User: What is the target, and where does this 89-residue minibinder sit on it?

Target: MSVRVSPRVYARAFGDEIVLLDFGVGEYFGLDPIGAEIWRRLEAGETLARIADSLVERYEVTREVALGDIVALVDEMRDKGLLEGPTH

Starting binder: SAQTRRQLEYMREEAAKERDRAGPEADRVLARVDRLEAELDETGEVDEDELFDLMIAFIKLLGLPLTYKPLKGAGLSADGRSWRPKEDQ

This is the structural model for those sequences.
């Protein structure tokens, strides 16, 4: 499954972190280095499973925990309106 | 980029709705959207500082605050759940 960034969201990198601006409601959010990497991969169209597979190679985390954490982050992003549903 | 074009289209649609309340300000935002879209069509790129400045003007047109919100699900750092990088060898 892949997700799509909302058209009202602008992302700007500050070092290895990212600020997300939702210019449709005037809200902004911060992502730490791991969250920023997840966001960049989501923008690139990677599936959550692929993102999890990539991160478990670099971090001391199981695939199950990584995927669960990524899903939780994506769910919150969707709840905040930062992502739109699957395109197809 | 495709995302930039989507951002410009969103701003055009929403700014047009503000014409009844704030016509001149809305028209100025719309003109800037049109200019950046023309630039994108012509060169394939837009100046990111101009795009950001336009987004700020757009937020002002809509009368919206600019408010920080935490992401709780980003608990990869905020809720004390941090993945440790694998040790470099």
């Amino acid at each position: 499954m892949s997700v799509r960034v909302s058209p009202r969201v602008y992302a700007r990198a500050f070092g290895d972190e990212i600020v997300l601006l939702d210019f449709g409601v005037g809200e902004y959010f911060g992502l730490d280095p791991i969250g920023a990497e997840i966001w960049r991969r989501l923008e690139a169209g990677e599936t959550l499973a692929r993102i999890a597979d990539s991160l478990v190679e670099r971090y001391e985390v199981t695939r199950e925990v990584a995927l669960g954490d990524i899903v939780a982050l994506v769910d919150e992003m969707r709840d905040k309106g930062l992502l739109e549903g699957p395109t197809h | 980029s495709a995302q930039t074009r989507r951002q410009l289209e969103y701003m055009r649609e929403e700014a047009a709705k503000e014409r009844d309340r704030a016509g001149p300000e809305a028209d100025r935002v719309l003109a800037r959207v049109d200019r950046l879209e023309a630039e994108l069509d012509e060169t394939g790129e837009v100046d990111e500082d101009e795009l950001f400045d336009l987004m700020i003007a757009f937020i002002k047109l809509l009368g919206l605050p600019l408010t920080y919100k935490p992401l709780k699900g980003a608990g990869l750092s905020a809720d004390g759940r941090s993945w440790r990088p694998k040790e470099d060898q």

Expert: The target is a PqqD family protein from Myxococcota. Its site runs from the surface around Y10 and F23, under the binder's first and third helices, past the strand at Y28 to a patch around I34, Y59 and D69, reached by a long binder loop. Every structure and outcome here is a computed prediction, with no laboratory measurement behind it.

User: Binder loop residue L71 rests against target F29, E76 and L82. Does binding survive L71V intact?

Expert: Yes, it is predicted to stay intact. Valine keeps target F29 and E76 and trades L82 for L31 and K80, so the patch seems to accept a smaller hydrophobic group. The starting binder remains the working design.

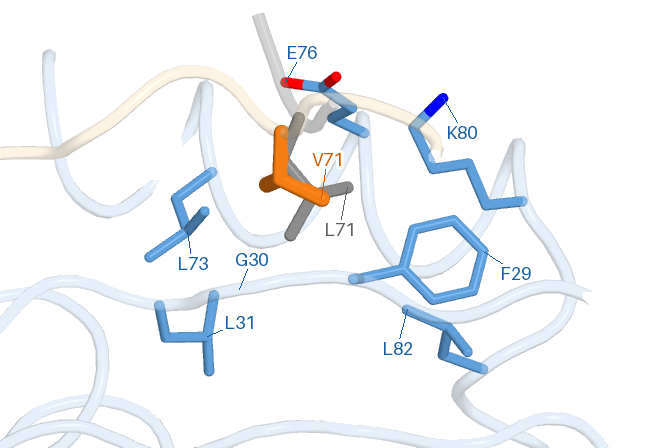
L71V near target F29, L31, E76, K80 and L82, with the old side chain gray, the new one orange and target residues blue. Each close-up shows one of several predicted models, with close polar atoms joined by dashes; some don't hold up in repeat predictions, and the text doesn't count them.

User: F52, in the binder's third helix, touches target Y10 and L21. What consequence does F52Q have?

Expert: Essentially none for predicted binding, so phenylalanine stays. Glutamine still meets target Y10 and hydrogen-bonds to R12, which may offset losing L21.

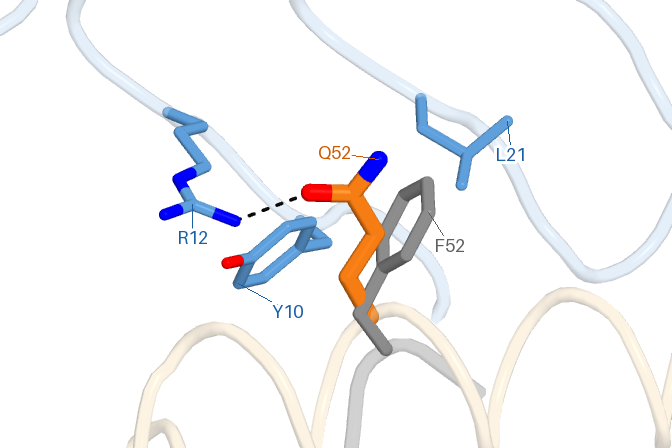
F52Q beside target Y10, R12 and L21.

User: On that helix, binder E48 hydrogen-bonds to target Y10. Is E48S a worse binder than the working design?

Expert: No, it is modelled to bind about the same and is not adopted. Serine bonds to target Y10 through its backbone, suggesting the carboxylate is dispensable.

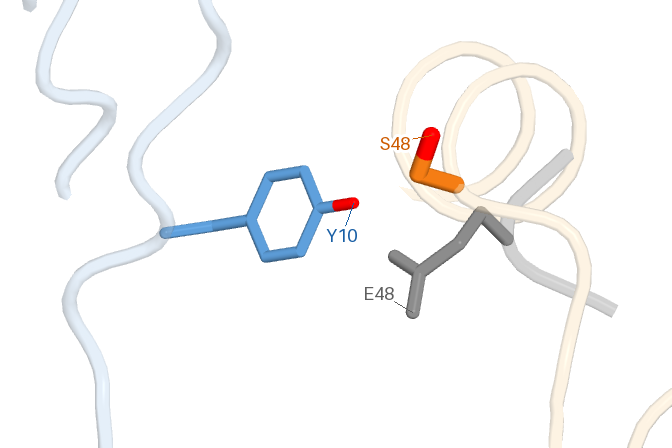
E48S beside target Y10.

User: Further along, binder I59 contacts target L21, F23 and G26. Would I59V strengthen the grip?

Expert: No, computed binding stays roughly where it is, and isoleucine remains. Valine loses target L21 but keeps F23 and G26, apparently enough nonpolar contact.

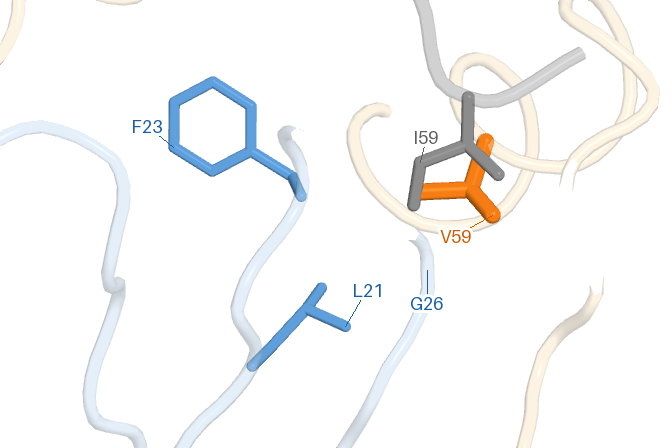
I59V with target L21, F23 and G26.

User: At that same position against target L21, F23 and G26, is the I59R candidate going to bind worse?

Expert: Yes, worse in the prediction, so it is dropped. The candidate cannot be placed reliably, leaving no contacts to interpret. A long, charged side chain plausibly fits badly against this hydrophobic surface.

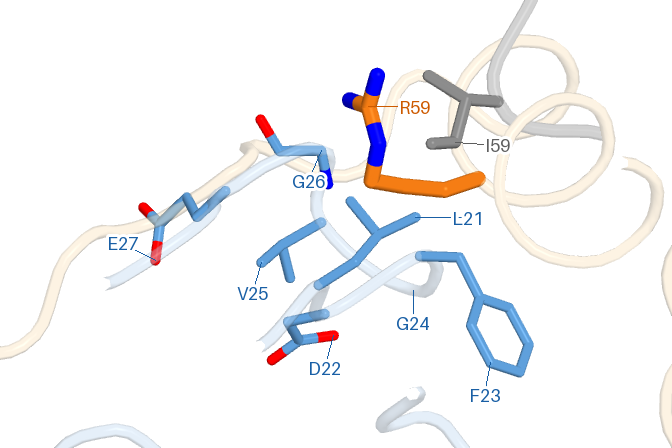
I59R laid onto the earlier design's pose, with target residues L21 through E27.

User: Binder loop residue S77 touches target D32, bonding through both backbone and side chain. Should S77A go into the affinity-maturation round?

Expert: It is optional, since predicted binding seems unaffected, and the working design keeps serine. Alanine has no stable target contact, so those hydrogen bonds probably contribute little.

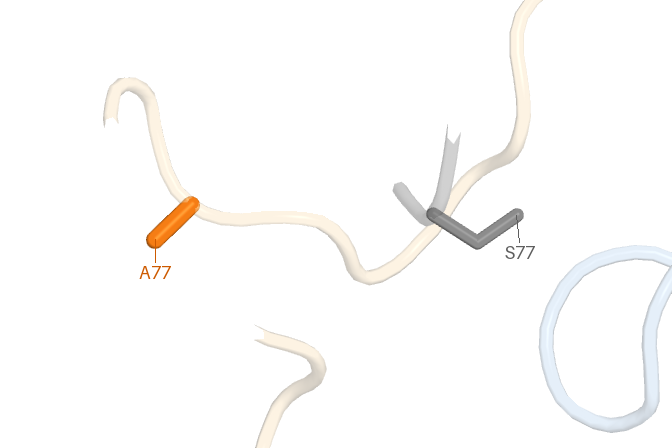
S77A, with the old binder laid onto the new pose and no target residue close enough to draw.

User: The backbone of binder loop residue T67 pairs with those of target G26 and Y28. Does binding survive T67E intact?

Expert: Yes, and it is predicted to improve, so T67E enters the working design. The pairing persists, and binder L64 gains target G24, while binder L66 and L76 lose some packing. The glutamate lies near target E27, another negative charge, so the contacts do not readily explain the gain.

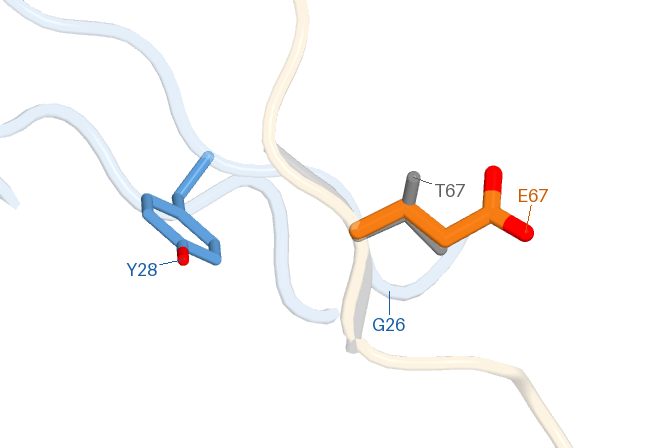
T67E with target G26 and Y28.

User: R6, in the binder's first helix, touches target P7 and the like-charged R4, bonds to the V5 backbone and forms a salt bridge with E84. What does R6K do to binding?

Expert: Predicted binding becomes weaker, so arginine stays. Lysine retains the charge but holds no lasting target contact. Arginine's reach and its flat, hydrogen-bonding guanidinium group probably matter beyond charge alone.

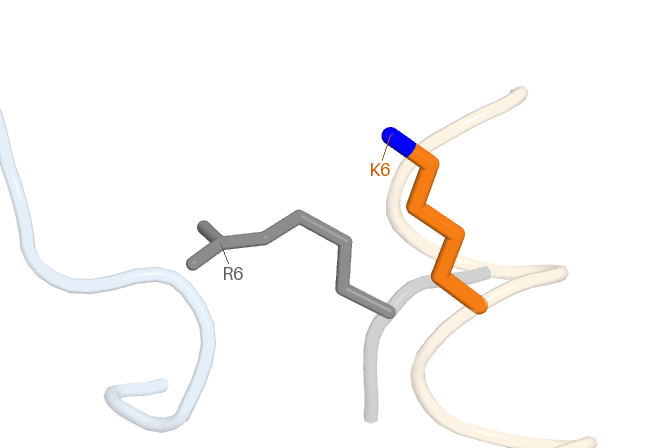
R6K, with the old binder laid onto the new pose and no target residue near enough to show.

User: Binder R6 has those same contacts, while loop residue K69 lies against target E27 and F29 and pairs with the Y28 backbone. Is R6Q/K69F a worse binder than the working design?

Expert: Yes, it is predicted to bind far worse and is discarded. Glutamine only grazes target P7, whereas phenylalanine preserves the lysine's contacts. Given R6K, losing arginine is a likely contributor, but K69F is not tested alone and may share the blame.

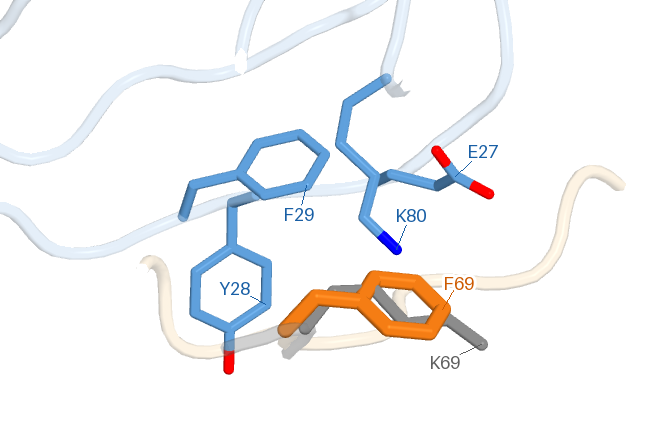
K69F with target E27, Y28, F29 and K80.

User: Binder E48 bonds to target Y10, and the backbone of binder loop residue K72 to target E76. Would E48A/K72M strengthen the grip?

Expert: No, it weakens the modelled grip, and neither swap is kept. Alanine just brushes target Y10 and R12, while methionine keeps the backbone bond and adds packing against E76. Binder Q3 and R6 also lose hydrogen bonds to the target backbone. Losing the bond to target Y10, which E48S retains, may matter, though the two swaps cannot be separated.

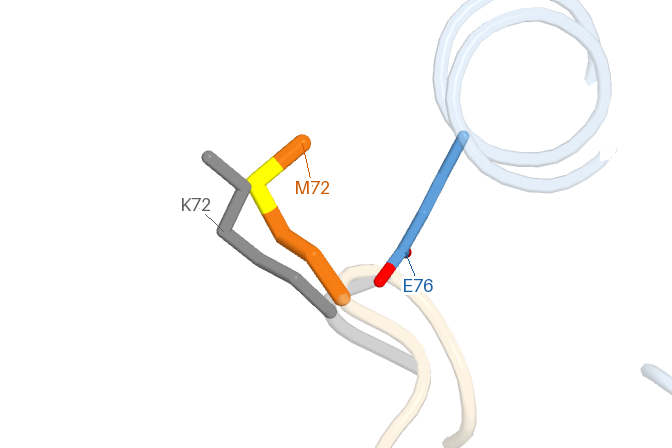
K72M beside target E76.

User: Binder loop residue W83 nestles among target I34, L55, Y59, V61, A66 and D69, hydrogen-bonding to D69. Is W83L going to bind worse?

Expert: No, it is expected to bind about equally, though tryptophan stays. Leucine touches only target I34 and Y59. The contacts do not explain why so much packing can go at so little cost.

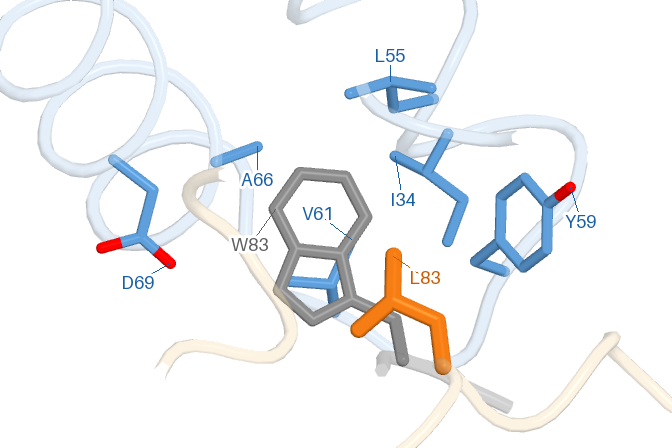
W83L among target I34, L55, Y59, V61, A66 and D69.

User: Q7, in the binder's first helix, bonds to the target V9 backbone and touches F23. Should Q7N go into affinity maturation?

Expert: Yes, it seems to boost predicted binding and joins T67E in the working design. Asparagine keeps those contacts and adds a hydrogen bond to the target P7 backbone. The shorter side chain probably positions its amide better against that stretch.

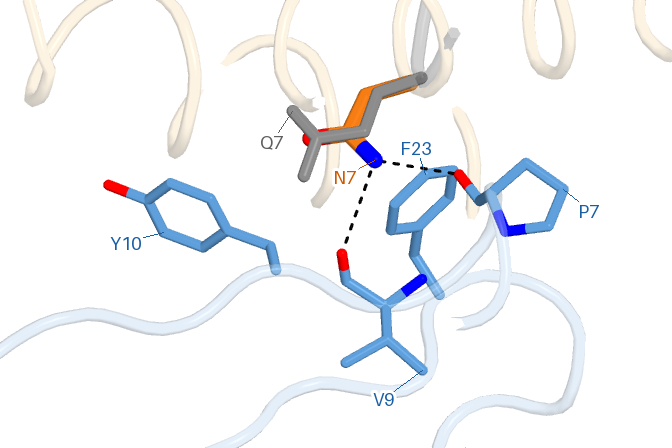
Q7N with target P7, V9, Y10 and F23.

User: In the binder loop, L76 now only skims target D69, and P85 rests on target Y59. Does binding survive L76F/P85R intact?

Expert: Yes, computed binding holds level, and the working design is unchanged. Phenylalanine reaches target I34, G35, I38, D69 and L73. Arginine keeps target Y59 but approaches the positive R58. Added packing and repulsion might cancel, or both might matter little.

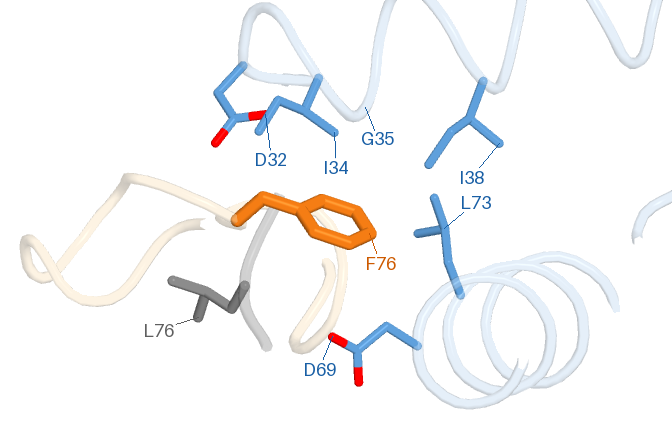
L76F with target D32, I34, G35, I38, D69 and L73.

User: M55, in the binder's third helix, touches target Y10, L21 and F23, while binder loop residue S82 has no consistent partner. What consequence does M55I/S82R have?

Expert: Predicted binding becomes stronger, and both swaps carry forward. Isoleucine keeps target Y10 and F23 but loses L21, and arginine forms a salt bridge with target D69. That charge pair is a plausible reason, although neither swap is isolated.

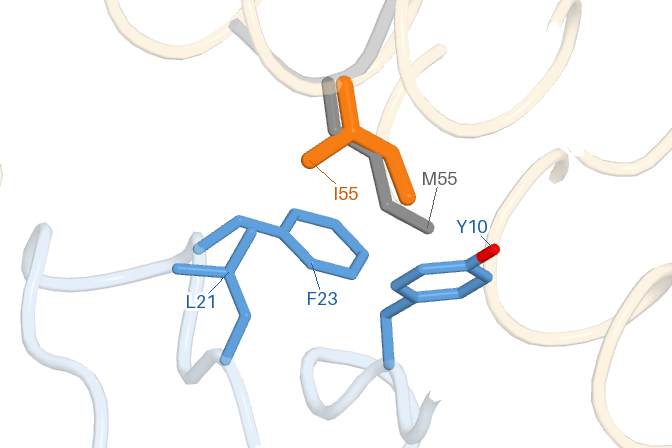
M55I with target Y10, L21 and F23.

User: Binder L76 now touches target I34 and D69, its backbone bonding to D32. Binder loop residue K86 lies along target E57 through E60 and bonds to the V56 and R58 backbones. Is L76Y/K86M a worse binder?

Expert: No, it is modelled to bind about the same and is left out. Tyrosine makes only glancing contact with target D32 and D69, while methionine keeps the R58 backbone bond and packing from R58 to E60. New contacts, including a salt bridge from binder R82 to target D32, may compensate.

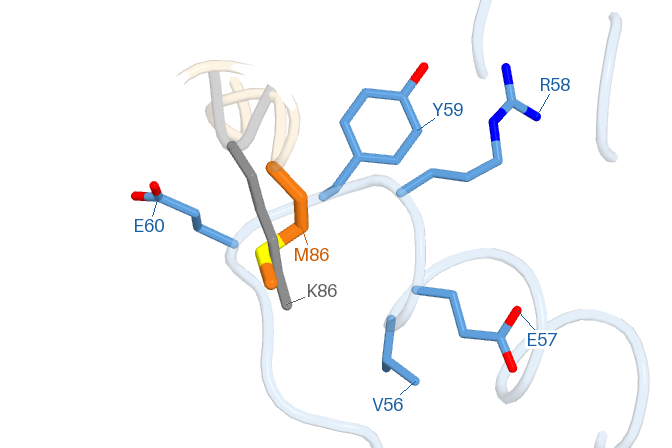
K86M along target V56 through E60.

User: In the binder loop, the G73 backbone bonds to target E76, and P85 sits on target Y59. Would G73S/P85R tighten the grip?

Expert: No, predicted binding stays roughly level, so neither is adopted. Serine bonds to target D32 instead. Arginine touches and bonds to target Y59 but again nears R58, and binder W83 loses its bond to target D69. Gains and losses may balance.

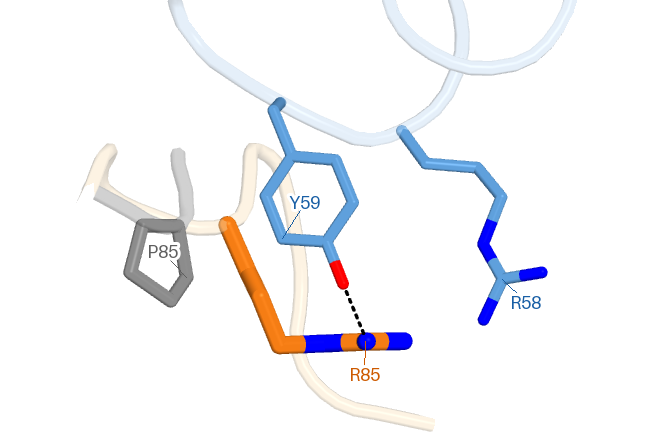
P85R beside target R58 and Y59.

User: Binder K72 meets target E76 through its backbone. Is K72S going to bind worse?

Expert: No, about equally in the prediction, and lysine stays. Serine keeps the backbone bond and adds a side-chain bond to target E76, which may offer little over bonding to water.

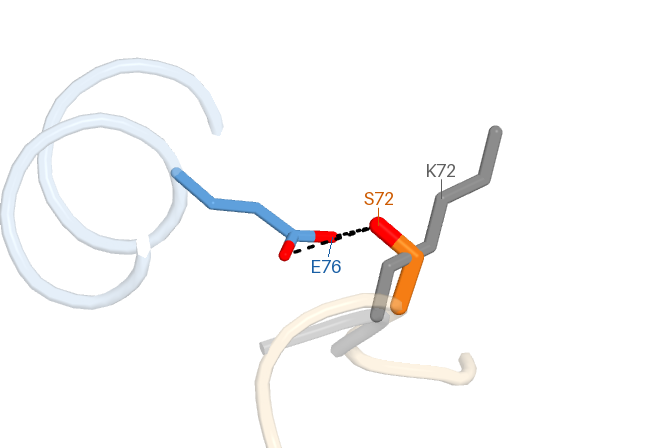
K72S beside target E76.

User: Which design comes out best, and what does this target want from a binder?

Expert: The best carries Q7N/M55I/T67E/S82R. It is predicted to bind far better than the start, with a confidently modelled interface.

Final binder: SAQTRRNLEYMREEAAKERDRAGPEADRVLARVDRLEAELDETGEVDEDELFDLIIAFIKLLGLPLEYKPLKGAGLSADGRRWRPKEDQ

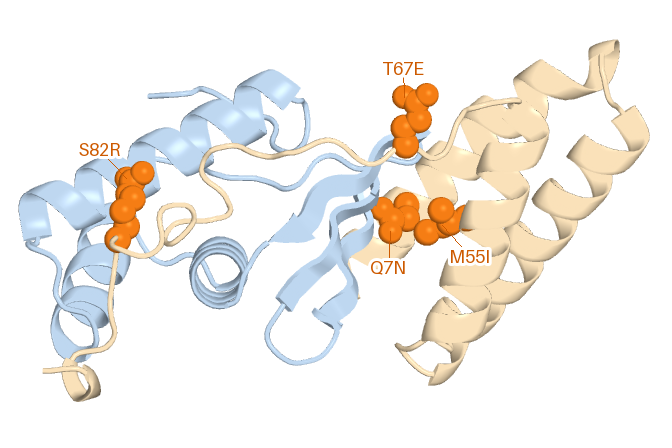
The whole final complex, with the target pale blue, the binder pale orange and side chains that differ from the start as orange spheres.

In the binder's first helix, the predictions favor precise polar contacts: arginine at 6, reaching target E84 and the V5 backbone, and asparagine at 7, bonding to the target P7 and V9 backbones. Lysine is a poor substitute for that arginine.

In the third helix, they favor nonpolar side chains at binder 55 and 59, over target Y10, L21 and F23. Isoleucine or valine suits 59, while arginine is one to avoid. Binder 52 tolerates glutamine, and 48 accepts glutamate or serine, with alanine suspect from a paired swap.

Along the loop, the favored design pairs the backbones of binder 67 and 69 with target G26 and Y28, with glutamate preferred to threonine at 67 for unclear reasons. Arginine at binder 82, facing target D69, is favored together with isoleucine at 55. Binder 71, 72, 77 and 83 each tolerate a smaller residue, and extra packing at 76 brings no gain alongside P85R, so more contact alone is a poor guide to stronger predicted binding.